# Designing a minibinder against a bacterial MarR family regulator

The target was a MarR family transcriptional regulator from bacteria.

Target sequence: MEKDQKLDAVLFFIIEKVHKAARRHSQEEFYKAGYDITLDQWLVLKKIYDADKINQNELAEALFKDKASITRILNLLLTKKLVKKTEDTDKRAFNLSLTPTGKQFYADLLIIVNKLRKQYTESISGAEQAELKKLLSKILDNIK

Starting minibinder: DELLDRLDRLARELEREADRIHEASGDSDDPAVAKYIVALMRGKSKVEYAHREVKEARERLQQ

All structures and effects on binding described here were computed, and none has been checked by experiment.

## The binder's second helix

The first variant, I37V/R52T, was predicted to bind more weakly than the starting design. Binder I37 had rested against target T101, while R52 had hydrogen-bonded to target Y31 and lain against it. Both changes shortened a contacting side chain, which may have cost the helix support at widely separated points. The variant had no reliable docked model, and the starting sequence remained the working design.

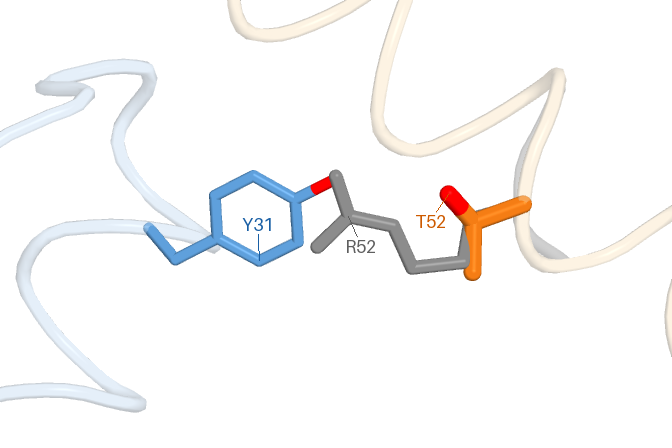
R52T near target Y31, with the variant laid onto the earlier design's pose; the old side chain is gray, the new one orange and target residues blue. These views use one predicted model apiece and draw its polar contacts as dashes; only those that persist from model to model count as bonds in the text.

K35R/M41F also scored below the working design and was dropped. Binder K35 had leaned on target Q104, and M41 on the hydrophobic pair L82 and F105. A rigid phenyl ring may fit that patch less readily than a flexible methionine, but the variant's placement was uncertain and neither change was tried alone.

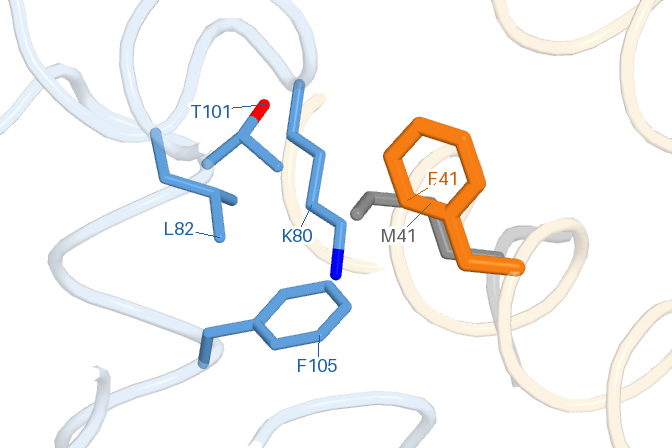
M41F with target K80, L82, T101 and F105.

With S45G, predicted binding was stronger. The serine had sat against target G34, whereas the glycine only grazed G34 and Y31. Binder K46 shifted its contact from target G34 to A33, and R52 stopped packing against Y31. Glycine usually costs a helix some stability, but here removing the side chain may have let the helix settle better against the target's loop. S45G entered the working design.

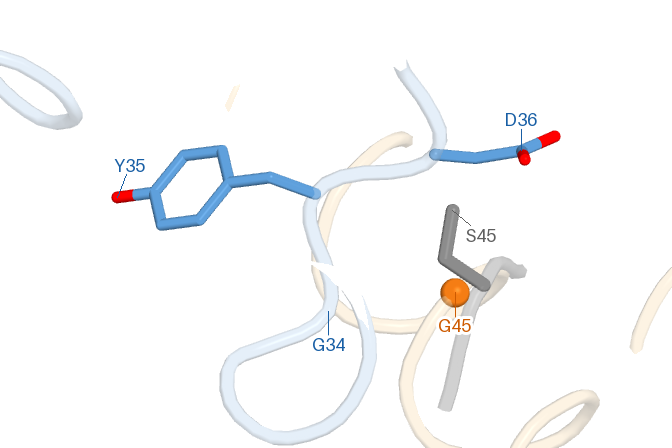
S45G beside target G34, Y35 and D36.

Y49Q/R52V was expected to hurt considerably and was not kept. In the updated working design, binder Y49 lay against target Y31 and K32 and hydrogen-bonded to E28, while R52 formed a salt bridge with that same glutamate. Glutamine lacks the broad aromatic face, and valine cannot pair with a charge. No dependable binding pose emerged, plausibly because this end of the interface relied on one or both residues.

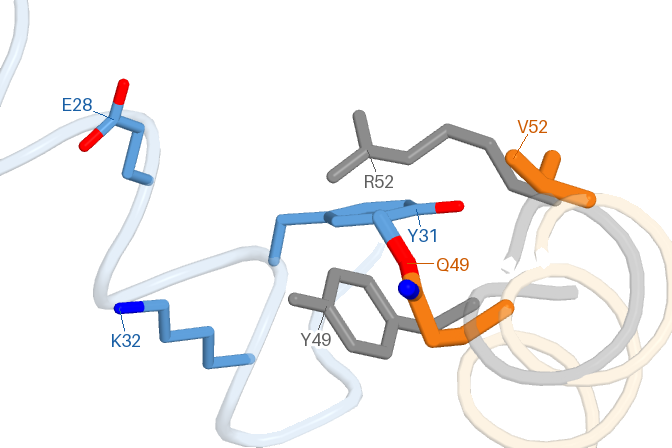
Y49Q and R52V with target E28, Y31 and K32.

## The target helix from P100 to D108

I21V/A34N scored above the working design, and both changes were carried forward. Binder A34 had only brushed target P100, T101 and Q104. Asparagine packed against all of them and hydrogen-bonded to both the backbone and side chain of T101, a good use of a short amide at the polar start of a helix. Binder position 21 had no steady contact before or after, so A34N was the likelier source of the gain, though it was not isolated.

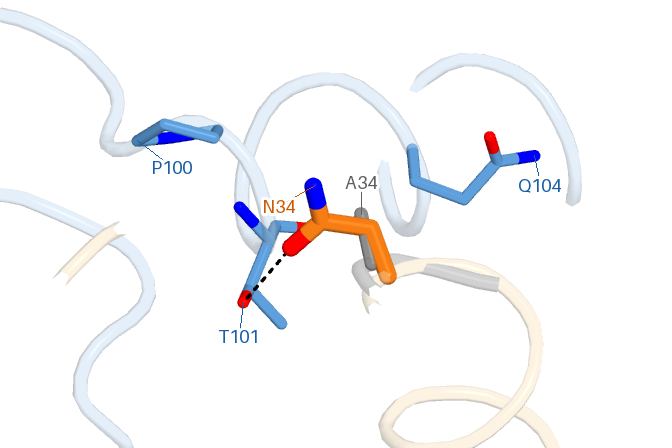
A34N with target P100, T101 and Q104.

Predicted binding was much weaker for H22W/N34I/Y49Q, which was set aside. Isoleucine could not reproduce the side-chain hydrogen bonds from binder N34 to target T101. Tryptophan added bulk where H22 had rested on target K81, and Y49Q again removed the ring that met target E28, Y31 and K32. Any of these could have contributed, and the model gave no trustworthy arrangement to distinguish them.

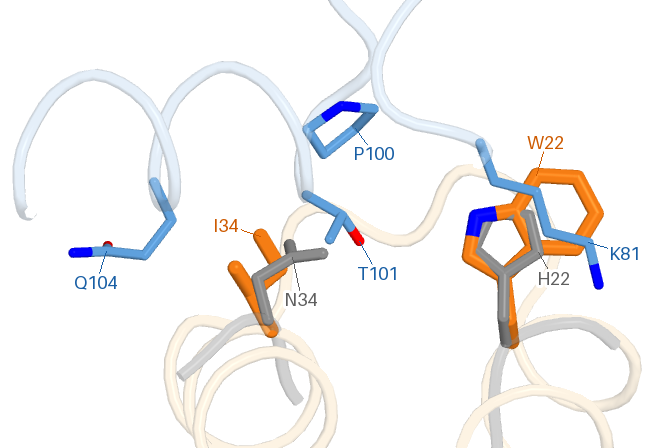
N34I and H22W with target K81, P100, T101 and Q104.

V38Y alone was predicted to bind far more weakly, so the valine stayed. Binder V38 had nestled against target Q104 and F105, and with tyrosine the binder could not be placed with confidence. The likely explanation was crowding: a large ring where a compact side chain had fitted could hold the two helices apart.

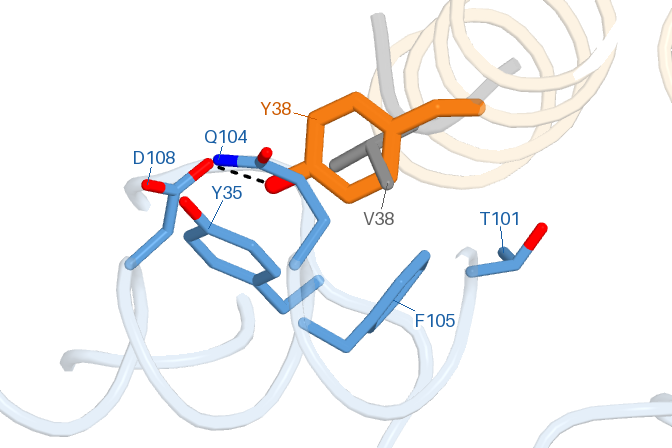
V38Y with target Y35, T101, Q104, F105 and D108.

## The target's A33 to D36 stretch

R42Q left predicted binding essentially unchanged. Binder R42 had hydrogen-bonded to the backbone of target A33 and lain against Y35. Glutamine preserved both interactions and also contacted G34, suggesting that a hydrogen-bond donor with some reach was enough and that the positive charge was dispensable. The working design retained arginine.

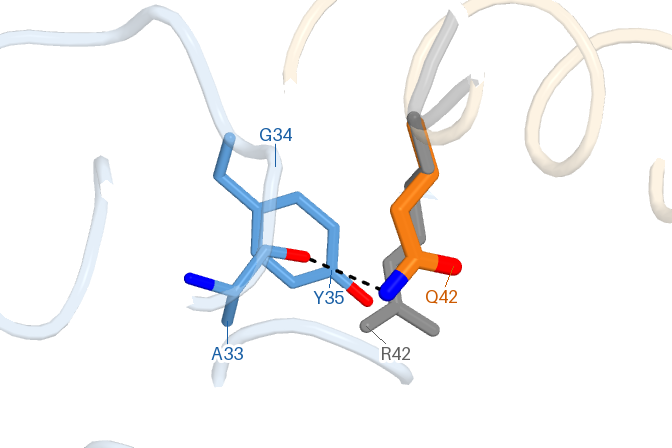
R42Q with target A33, G34 and Y35.

G43A/E48L was expected to help, and the pair was adopted. Binder E48 had placed a negative charge close to target D36. Leucine made only glancing contact with D36, so any benefit there probably came from relieving repulsion. Binder position 43 had no steady target contact with either residue, but alanine favors a helix more than glycine does and may have steadied the binding helix. The two contributions were not separated.

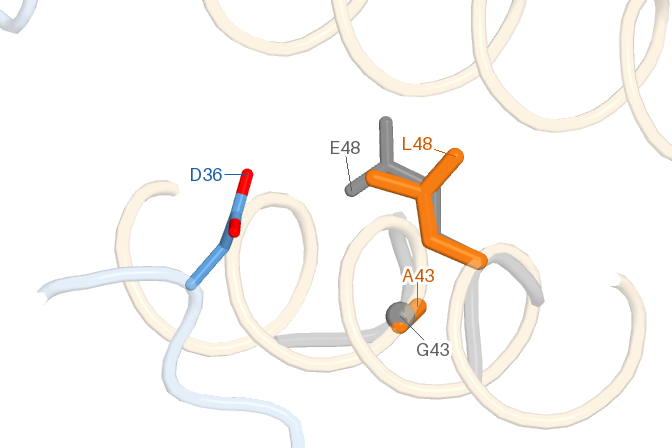
E48L and G43A, with target D36.

## Around target K81 and F105

S28T/M41R scored far below the working design and was discarded. In the binder's loop, serine and threonine at position 28 both just skimmed target P100. The larger difference was at binder 41, where arginine gave up methionine's packing on target L82 and F105 and instead hydrogen-bonded to the backbone of K80. The salt bridge from binder D19 to target K81 also disappeared. Bringing a positive charge to a hydrophobic patch bordered by lysines was the probable cause.

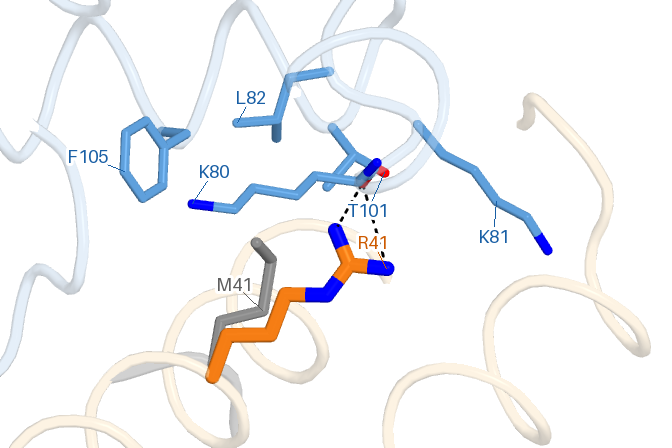
M41R with target K80, K81, L82, T101 and F105.

D29V/V38K/R52N was likewise predicted to bind much more weakly and was not retained. Binder D29 had made only slight contact with target P100, but the other changes struck established interactions. Lysine put a long, charged chain where V38 had met target Q104 and F105, and asparagine removed the charge that had paired R52 with target E28. Without a credible docked structure, the loss could not be assigned to any one change.

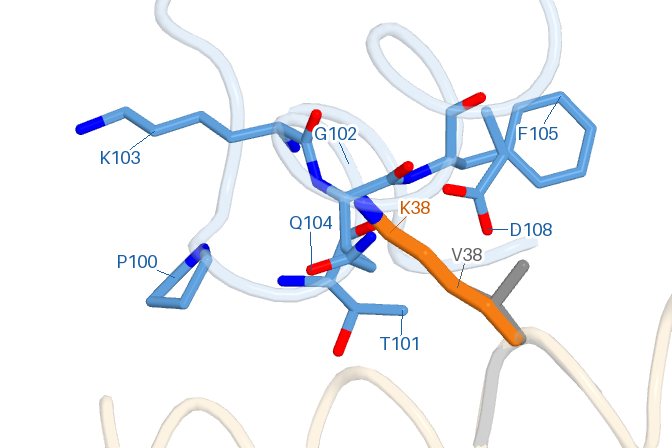
V38K with target P100, T101, G102, K103, Q104, F105 and D108, the variant laid onto the earlier design's pose.

For D19Y/H22D/D27L, predicted binding was again far weaker, and the working design stood. Tyrosine at binder 19 lost the salt bridge to target K81 and scarcely reached T79 and K80. Aspartate at 22 took over that bridge in place of histidine's packing. In the loop, L27 contacted target T99 where D27 had contacted P100, and binder N34 lost its hydrogen bond to the T101 backbone. Supplying K81 with another acidic partner was evidently not enough to offset these rearrangements.

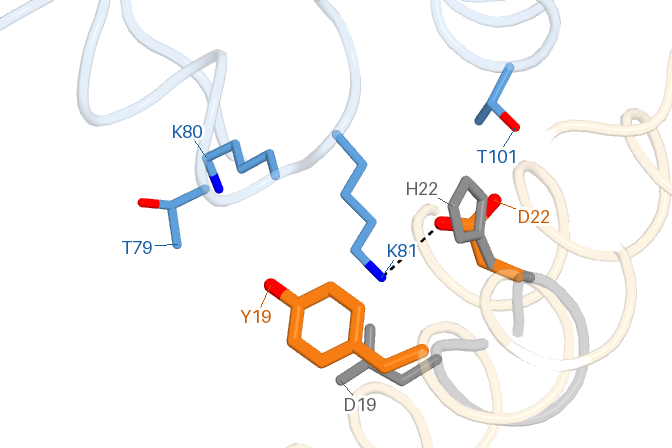
H22D and D19Y with target T79, K80, K81 and T101.

V38A/R42Q was expected to hurt a great deal and was left behind. Alanine at binder 38 still touched target Q104 but no longer reached F105, and binder N34 lost its packing on Q104. Q42 made the same contacts as when it was tried alone. Since R42Q had been neutral in an earlier working design, V38A was the likely cause. Together with the tyrosine result, this suggested a narrow size preference at position 38.

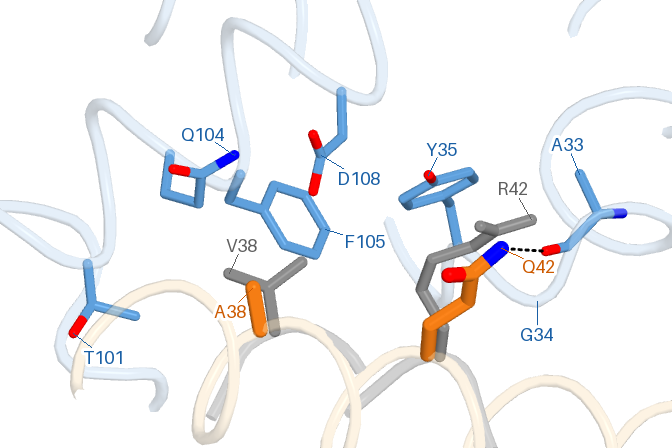
R42Q and V38A with target A33, G34, Y35, T101, Q104, F105 and D108.

## The rim and outlying positions

K44R/E53K/R58Q was predicted to bind more tightly and became the working design. Binder K44 had made no steady contact, whereas arginine formed a salt bridge with target D36, although it also approached the positive K80. Binder K53 lightly touched target E28, which E53 had not, and replacing an acid with a base may have suited that neighborhood. Binder 58 had no steady contact in either form. The new salt bridge was the clearest explanation, but the changes were only assessed together.

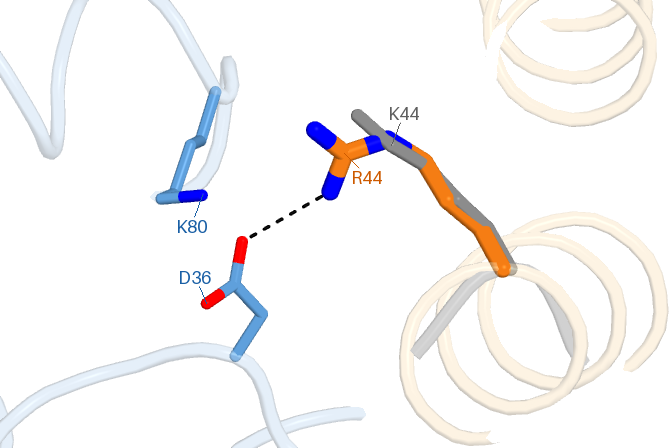
K44R with target D36 and K80.

L3I/H51R scored about level with the working design and was not adopted. Neither binder position contacted the target consistently before or after, so the leucine isomer and the added positive charge had little apparent opportunity to affect the interface.

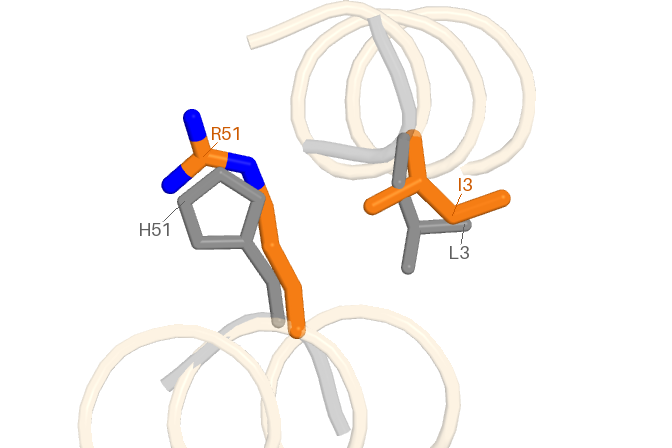
L3I and H51R, with no target residue close enough to be drawn.

R12E/H51R also made no appreciable difference to predicted binding and was passed over. Neither position gained a steady target contact. Reversing the charge at binder 12 appeared to be tolerated, in contrast to the losses seen in variants that stripped a charge from a salt bridge.

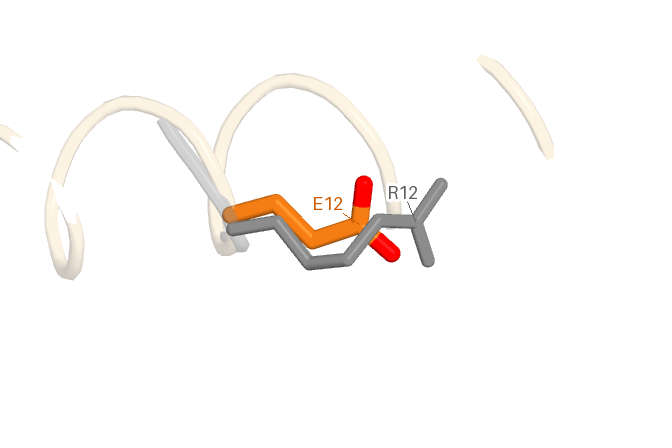
R12E, with no target residue close enough to be drawn.

H22L was predicted to bind about as well as the working design, which kept its histidine. Leucine rested on target K81 as histidine had, suggesting that this contact needed a surface to meet the lysine's hydrocarbon stem more than it needed a ring. Elsewhere, binder M41 gained contact with target T101 while D27 lost contact with P100.

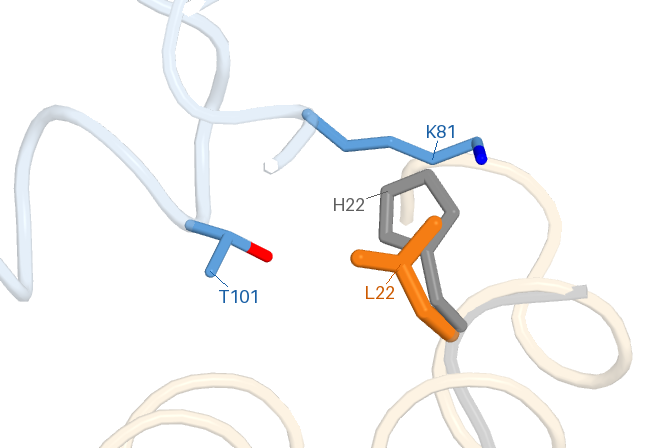
H22L with target K81 and T101.

## What the predictions favor on this target

The best design carried I21V/A34N/G43A/K44R/S45G/E48L/E53K/R58Q. Its predicted binding was far stronger than that of the starting design, and its interface was modeled with confidence.

Final minibinder: DELLDRLDRLARELEREADRVHEASGDSDDPAVNKYIVALMRARGKVLYAHRKVKEAQERLQQ

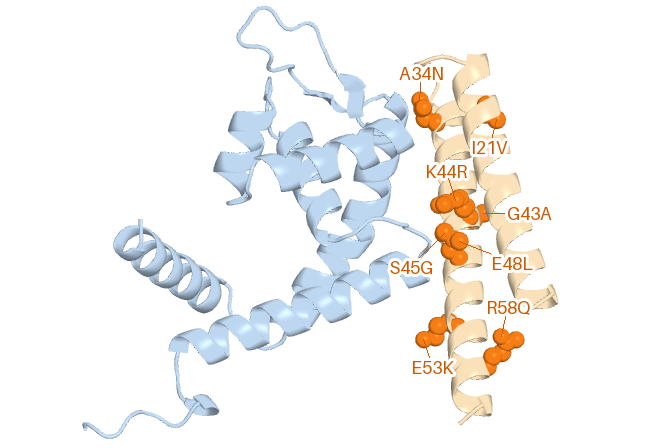
The final complex, with the target pale blue, the binder pale orange and side chains that differ from the start shown as orange spheres.

The predictions favored a binder whose second helix carried most of the interface, centered on nonpolar contacts with target L82 and F105. Binder 38 was best as valine, with both alanine and tyrosine faring much worse. Methionine suited binder 41, although its replacements were tried only alongside other changes. Nearby, asparagine at binder 34 supplied hydrogen bonds to target T101, flanked by I37 against T101 and K35 against Q104.

Along the target's A33 to D36 stretch, the models favored a hydrogen-bond donor such as arginine or glutamine at binder 42, and glycine over serine at 45. Designs with an uncharged residue at 48 and arginine at 44 came out ahead, consistent with the negative charge of target D36.

At the edges, the preferred designs kept binder Y49 against target Y31 and K32, R52 paired with target E28, and D19 paired with target K81, with histidine or leucine at binder 22 also resting on K81. The evidence for Y49, R52 and D19 came from contacts and combined changes, so their individual importance was less certain. Overall, the predictions argued against resizing the side chain at binder 38, introducing a positive charge at 38 or 41, placing an acid beside target D36, or giving up the polar contacts to target T101, E28 and K81.